The starting design is a 70-residue helical minibinder, modelled with its first helix lying against a bacterial fasciclin domain-containing protein.

Starting design: SEEDEAEALAALFRLVVDIDDDTTPEEVRARFRRQLDDLERAGLRELARRMRAFERRFMREFERRKRRRQ

Target: MTDIIDTTIQAGSLNTLVTAIETASLVNILKGTGPFTLFAPTDDAFGKLPKGVVNELLKDISKLKKILAYHVLTGKVMAAAITKMKTIKTVESSKIKINVPTDTKNIKVNDSIVTTFDVAADNGVIHIIDTVLTPASILL

Modelled complex:
């Protein structure tokens, strides 16, 4: 059984995200039945944030939880379905915007590029992204 | 329906997100009870069973963490 959390760990490039999920105490819900869709920023994606921002997030659990919830959808939303949408509501309640270029290879969620889509997990699907998603209510 | 299940799962996730260090175990249990009551009224018996199982696991960990912080 390889759930979203195990799959995220096994990717090897999502270590900051794993730490964030653990710090926010969201491991158990994400290991649940689901299904969930996770937009997973890489370690390099977190590295694009200004110096000290990641450390500040790890100390502000309320803000961290909101940002992480903005990366989660309920349901197993595969890339094929995403390409047909203009926006998608997140667990955080605000929407992400979808942009699909004409070549369909560089799906954008907000301003983030999905670098790997449809990474299968037993309780959902992971889409790996190149920047951290932030809801409009939170400035990083 | 699948939409009803997705909404219930989103509500459960949001319940977990809204719990912080200041939330008492009594308040957490009350929040779970309200959601369980909603599921039962909607006839979503299997979902309510799954939520009760999750609640038991969640509360064990939540109360354990609170004891460590004291």
């Amino acid at each position: 059984m390889t759930d979203i959390i195990d799959t995220t760990i096994q990717a090897g490039s999502l270590n900051t995200l794993v730490t964030a999920i653990e710090t926010a105490s969201l491991v158990n819900i994400l290991k649940g039945t689901g299904p969930f869709t996770l937009f997973a920023p890489t370690d390099d994606a977190f590295g694009k944030l200004p110096k000290g921002v990641v450390n500040e997030l790890l100390k502000d659990i309320s803000k961290l939880k909101k940002i992480l919830a903005y990366h989660v959808l309920t349901g197993k939303v595969m890339a094929a379905a995403i390409t047909k949408m203009k926006t998608i509501k997140t667990v955080e309640s605000s929407k992400i915007k979808i942009n699909v270029p004409t070549d369909t290879k560089n799906i954008k969620v907000n301003d983030s590029i999905v670098t790997t889509f449809d990474v299968a997990a037993d309780n959902g699907v992971i889409h790996i992204i190149d920047t951290v998603l932030t809801p409009a209510s939170i400035l990083l | 329906s699948e939409e009803d299940e997705a909404e219930a799962l989103a509500a459960l996730f949001r319940l977990v997100v809204d719990i912080d260090d200041d939330t008492t175990p009594e308040e957490v249990r009350a929040r779970f009870r309200r959601q369980l009551d909603d599921l039962e009224r909607a006839g979503l018996r299997e979902l309510a069973r799954r939520m009760r199982a999750f609640e038991r696991r969640f509360m064990r960990e939540f109360e354990r963490r609170k004891r460590r912080r004291q």

On helix 1, the binder's F13 nestles among the target's hydrophobic L26, I29, L30, F36, A69, V72 and V91. Nearby, binder L9 rests on target G34, F36 and T74, binder L12 on target I29, and binder V17 on target K65. In the following loop, binder I19 makes a backbone hydrogen bond to that same lysine. From helix 3, binder F54 meets target I29, and binder R65 hydrogen-bonds to target S25.

All structures and outcomes here are computed, not measured.

## Variant 1: V17L

Is V17L expected to increase the binder's affinity for the target? No, a large decrease is expected. The valine on helix 1 lies against target K65, but with leucine no reliable binding pose emerges. Both are hydrophobic, so leucine's greater length or different branching may be the problem.

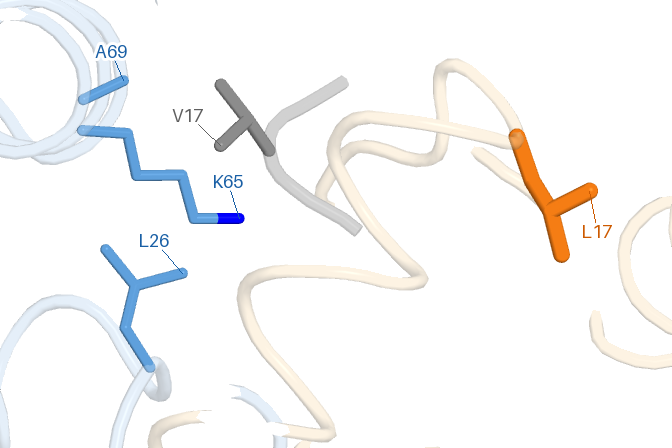
V17L overlaid on the earlier pose, with the old side chain in gray, the new one in orange and target L26, K65 and A69 in blue. Dashes in these pictures mark polar contacts in a single prediction; the text goes by what most predictions agree on, which may be fewer bonds.

## Variant 2: E61N

Is E61N a gain, a loss or neutral for binding? It is predicted to be neutral. This helix 3 glutamate only grazes target N28, as does the asparagine, so removing the charge seems to matter little. The starting design stays.

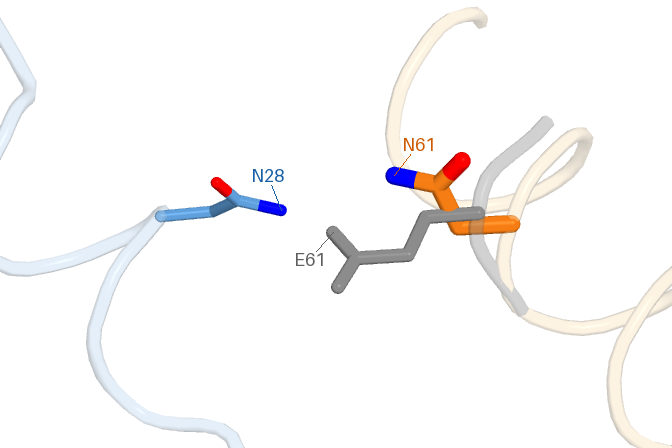
E61N beside target N28.

## Variant 3: A6L and E61W

Do A6L and E61W make a stronger binder, a weaker binder or no change? A stronger binder is predicted. On helix 1, alanine hardly reaches target T74, whereas leucine lies against target T74 and G75 and makes a backbone hydrogen bond to the threonine. On helix 3, tryptophan rests on target S25, replacing glutamate's glancing contact with target N28. Binder L9 also gains contact with target P35, and binder V17 a backbone hydrogen bond to target K65.

The larger side chains plausibly bury more surface, though neither mutation can take the credit alone. Both are carried forward.

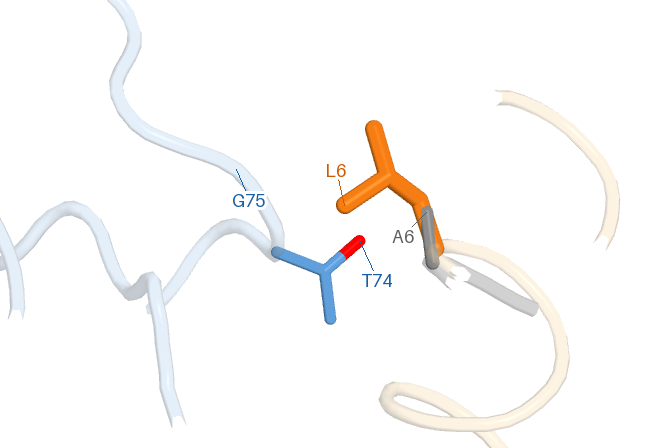
A6L beside target T74 and G75.

## Variant 4: V17L

Does V17L hurt binding in this updated design? Yes, predicted binding suffers greatly. Valine now has both packing and a backbone hydrogen bond with target K65, while the leucine variant cannot be placed with confidence. The added contacts elsewhere apparently do not compensate.

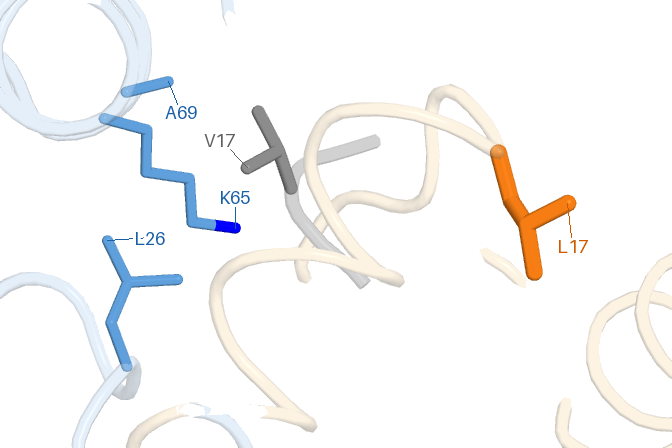
V17L overlaid on the earlier pose, near target L26, K65 and A69.

## Variant 5: F13E

What does F13E do to the strength of the complex? It is predicted to weaken it severely. The phenylalanine fills the hydrophobic patch around target L30, F36 and V72, and with glutamate no convincing complex forms. Losing the ring and pushing a charge among nonpolar groups are both likely to be costly.

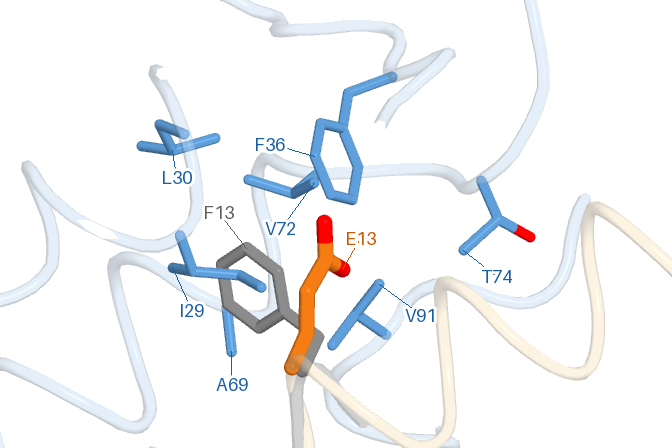
F13E overlaid on the earlier pose, among target residues including I29, L30, F36 and V72.

## Variant 6: V17L and F58W

With V17L and F58W, does binding match, exceed or fall short of the best design so far? It is expected to fall far short. Beforehand, binder V17 holds target K65 and binder F58, on helix 3, brushes target N28; afterwards the pose is uncertain. V17L does this by itself, so the tryptophan's effect is unknown.

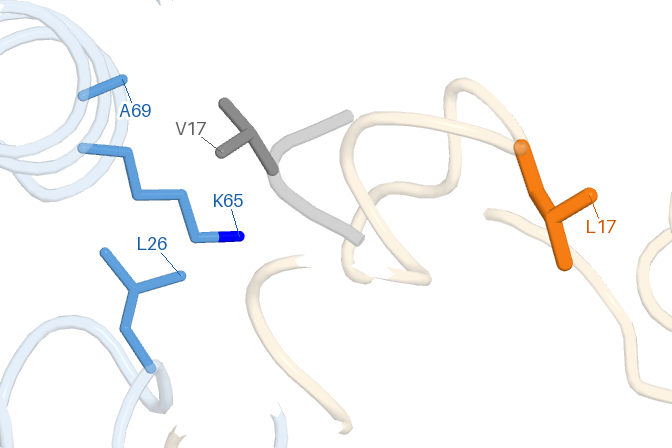
V17L superimposed on the earlier pose, beside target L26, K65 and A69.

## Variant 7: L9G and V17H

Are L9G and V17H expected to raise affinity? No, a steep drop is expected. Binder L9 covers the target's T33 to F36 stretch and T74, and binder V17 meets target K65, but the variant finds no dependable pose. Glycine removes a side chain and can loosen a helix, while histidine is bulkier and more polar than valine. Either could be responsible.

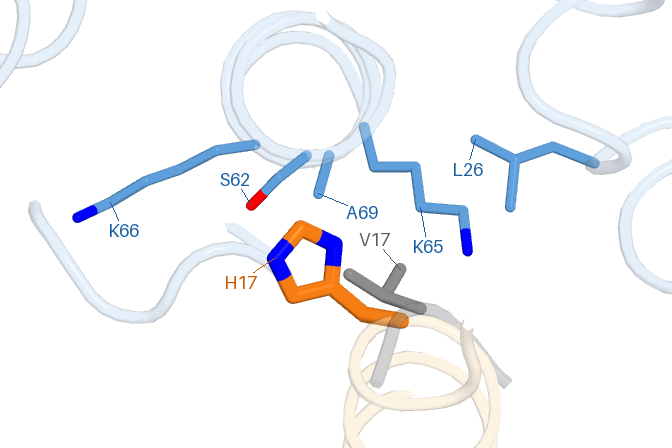
V17H overlaid on the earlier pose, near target L26, S62, K65, K66 and A69.

## Variant 8: L9Y and F54L

Do L9Y and F54L amount to a gain, a loss or neither? They give a large predicted loss. Binder L9 lies across the target loop around G34, and binder F54 against target N28 and I29. With both replaced, the binder has no clear placement. Tyrosine may crowd the loop, or leucine may leave a gap beneath helix 3, but the pair cannot separate these possibilities.

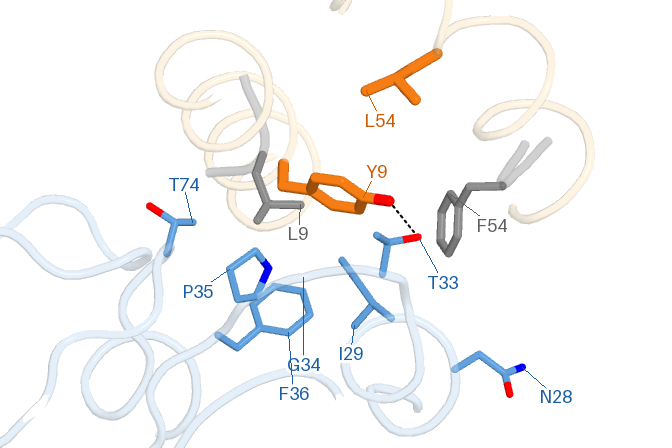
L9Y and F54L with target N28, I29, T33 to F36 and T74.

## Variant 9: L9G and V17M

Is the binder stronger, weaker or unchanged with L9G and V17M? It is modelled as much weaker. Glycine keeps only a faint touch on target T74 out of leucine's broad footprint, and methionine rests on target A69 instead of K65. Binder L6 also loses its backbone hydrogen bond to target T74, and binder R14 its contact with target V91. Helix 1 seems less well seated, though each mutation's share is unclear.

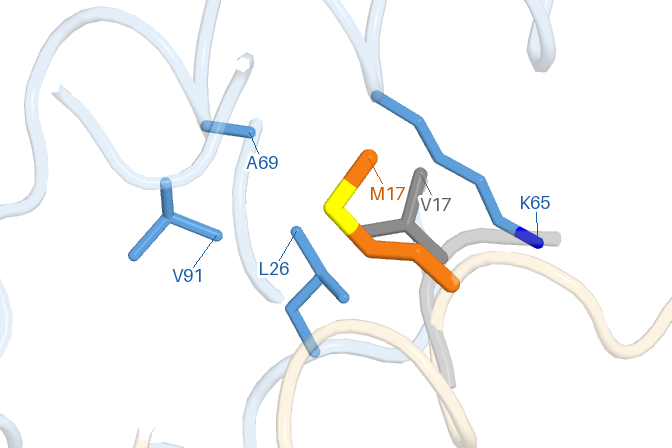
V17M with target L26, K65, A69 and V91.

## Variant 10: L6D and V17L

Before L6D and V17L go on an order sheet, do they hurt binding? Yes, computed binding suffers badly. The original residues engage target T74, G75 and K65, and the variant yields no trustworthy pose. Since V17L is enough to cause that, little can be concluded about the aspartate.

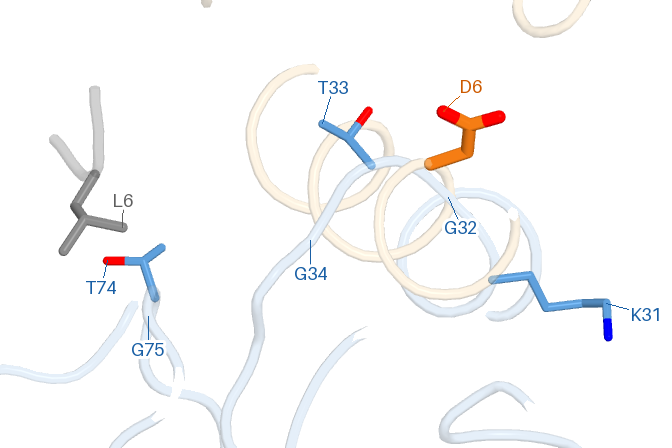
L6D overlaid on the earlier pose, near target K31 to G34, T74 and G75.

## Variant 11: L6S

How does L6S affect the strength of the complex? Nothing notable is predicted. Serine gives up leucine's packing on target T74 and G75 but still hydrogen-bonds to the threonine. A small polar residue apparently serves about as well here, so bulk is not essential. The best design so far keeps leucine.

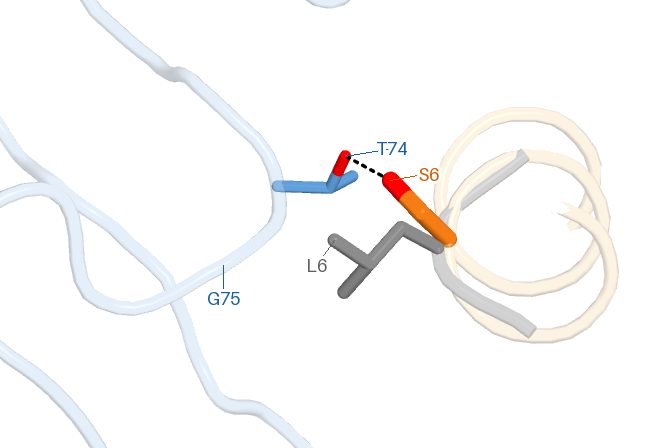
L6S beside target T74 and G75.

## Variant 12: L9T

Does L9T retain, exceed or fall short of the binding of the best design so far? It is predicted to fall short. Threonine hydrogen-bonds to the backbone of target G34 and still touches target G34, F36 and T74, but no longer T33 or P35. Binder L6 loses its backbone hydrogen bond to target T74 and its contact with G75, and binder R14 comes off target V91. The new hydrogen bond seems not to repay the loss of leucine's wider nonpolar cover.

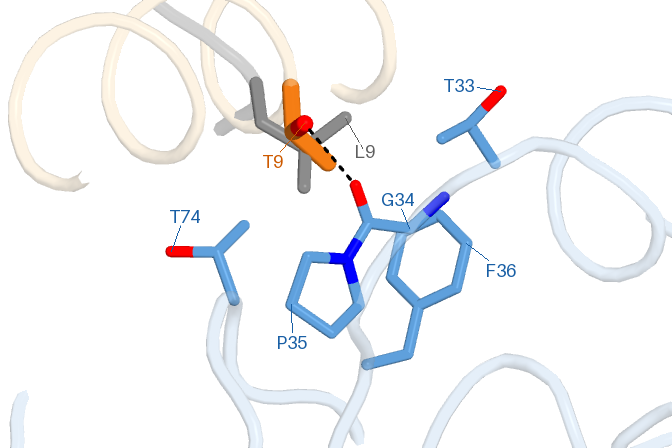
L9T with target T33, G34, P35, F36 and T74.

## Variant 13: F13Y

Should F13Y be expected to increase affinity? No, a decrease is expected. Tyrosine touches the same hydrophobic target residues as phenylalanine, although binder R14 loses contact with target V91. A likely cost is the added hydroxyl, which gives up water without finding a hydrogen-bond partner on the target. That fits the larger predicted penalty for charged glutamate here.

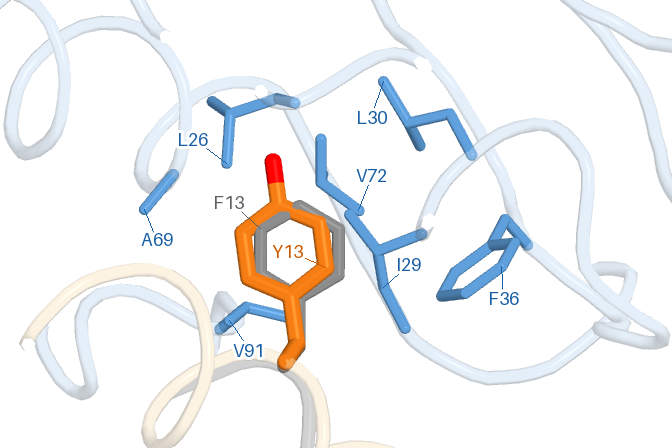
F13Y among target L26, I29, L30, F36, A69, V72 and V91.

## Variant 14: I19L

Does I19L count as a gain, a loss or neutral? It is neutral in the prediction. Either loop residue makes the backbone hydrogen bond to target K65, which probably explains why the side chain can vary. Binder R14 gains a hydrogen bond to target S93 with no evident benefit, and isoleucine stays.

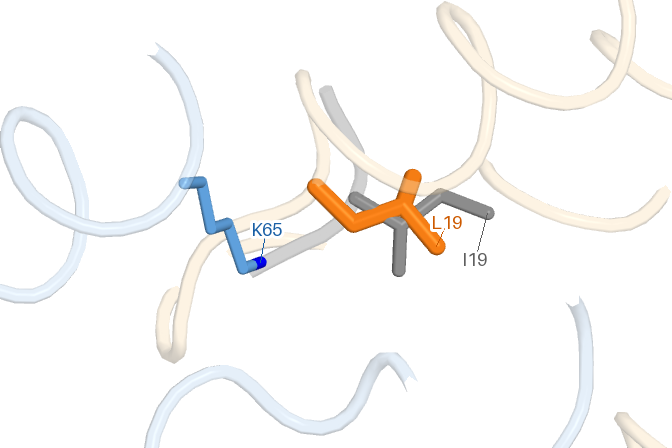
I19L beside target K65.

## Variant 15: M51V

Does M51V give a stronger binder, a weaker one or no change? A stronger binder is predicted. Neither residue at this helix 3 position keeps in contact with the target, so the contacts do not explain the gain. Altered packing within the binder is one possibility. M51V is carried forward with A6L and E61W.

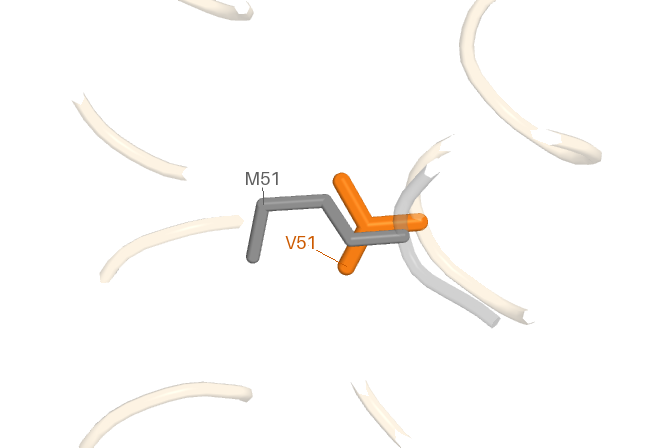
M51V, with no target residue close enough to draw.

## Variant 16: V17E and W61D

Would V17E and W61D together hurt binding? Yes, predicted binding suffers heavily. Binder V17 and W61 rest on target K65 and S25 respectively, and with acids in their places no credible pose is found. Glutamate might look like a partner for the lysine, but nothing here supports a salt bridge. Either mutation could contribute by removing nonpolar surface.

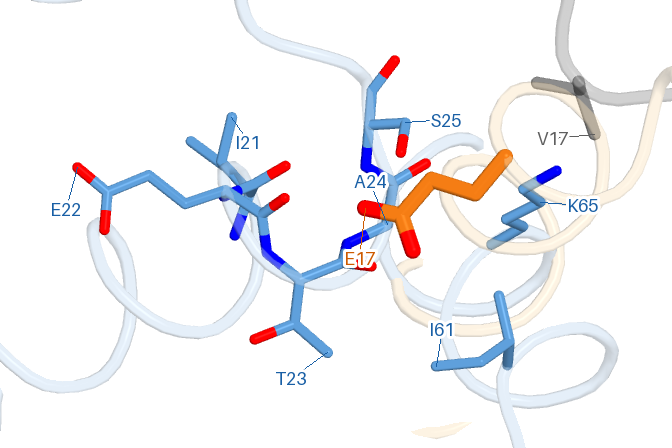
V17E overlaid on the earlier pose, with target I21 to S25, I61 and K65.

## Variant 17: V17L

What does V17L do to the complex now that M51V is present? It is predicted to weaken it greatly. Valine's packing and backbone hydrogen bond with target K65 again give way to an uncertain pose. The same result in different backgrounds suggests a local need for a compact side chain.

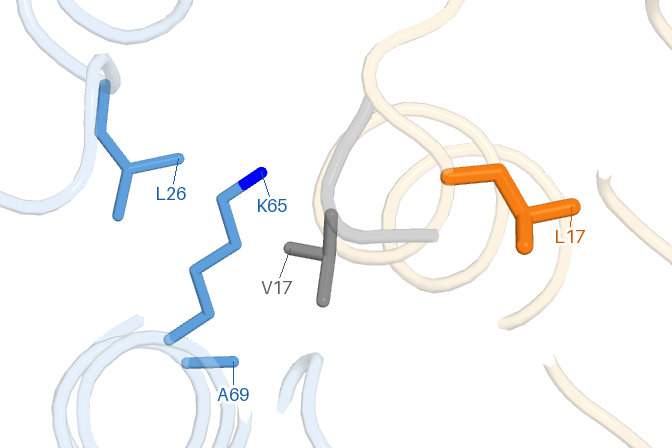
V17L with target L26, K65 and A69.

## Variant 18: Q35F

Does Q35F match, exceed or fall short of the binding of the best design so far? It is predicted to exceed it. The position is on helix 2, where neither glutamine nor phenylalanine makes lasting contact with the target. The ring might support the binder's own fold, but the interface offers no explanation. Q35F is kept.

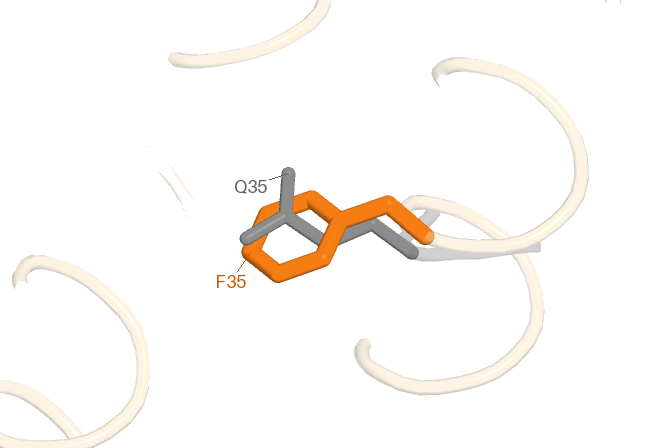
Q35F, with no target residue near enough to show.

## Variant 19: W61D

Is W61D alone expected to increase affinity? No, a decrease is expected. Tryptophan lies against target S25 and N28 in the best design so far, while aspartate only skims the asparagine. Glutamate and asparagine at this binder position also made little contact, suggesting that the broad ring covers surface that smaller polar side chains miss. Tryptophan stays.

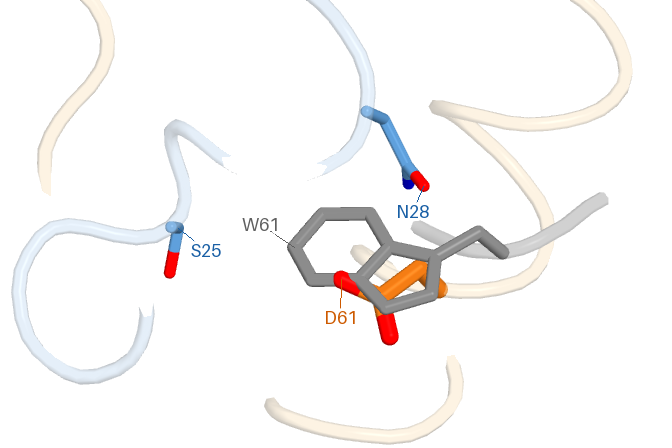
W61D beside target S25 and N28.

## What this target wants

The best design overall carries A6L, Q35F, M51V and E61W. It is predicted to bind far better than the starting design, and its interface is modelled with confidence.

Final design: SEEDELEALAALFRLVVDIDDDTTPEEVRARFRRFLDDLERAGLRELARRVRAFERRFMRWFERRKRRRQ

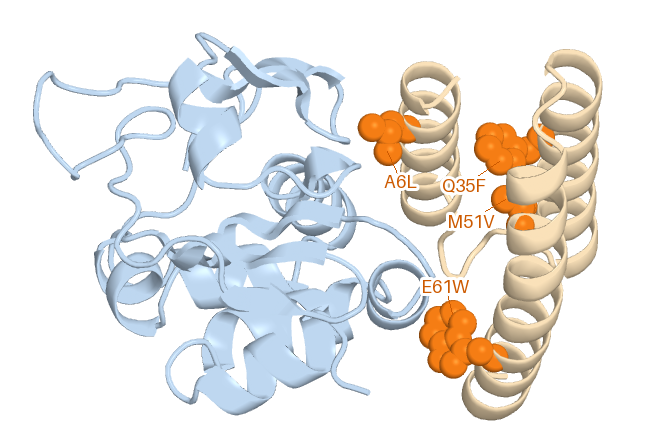
The whole final complex, with the target in pale blue, the binder in pale orange and the side chains that differ from the start as orange spheres.

The predictions favor an interface built on helix 1, with phenylalanine at binder position 13 in the hydrophobic patch of target L26, I29, L30, F36, A69, V72 and V91. On either side, they favor leucine at binder position 9, spanning target G34 to F36 and T74, and compact valine at binder position 17, against target K65. Binder V17 and I19 both make backbone hydrogen bonds to that lysine, and position 19 also accepts leucine.

Around this center, binder position 6 can be leucine or serine, each hydrogen-bonding to target T74, and binder position 61 does better with tryptophan over target S25 and N28 than with aspartate. Binder L12, V16 and F54 cover target I29, binder R14 holds target V91, and binder R50 meets target T33, though none of these is tested alone. Away from the interface, the predictions favor F35 and V51 in the binder.

They argue against a charge or hydroxyl at binder position 13, against trading leucine's reach at position 9 for a polar contact, and against enlarging V17, even by the single carbon that leucine adds.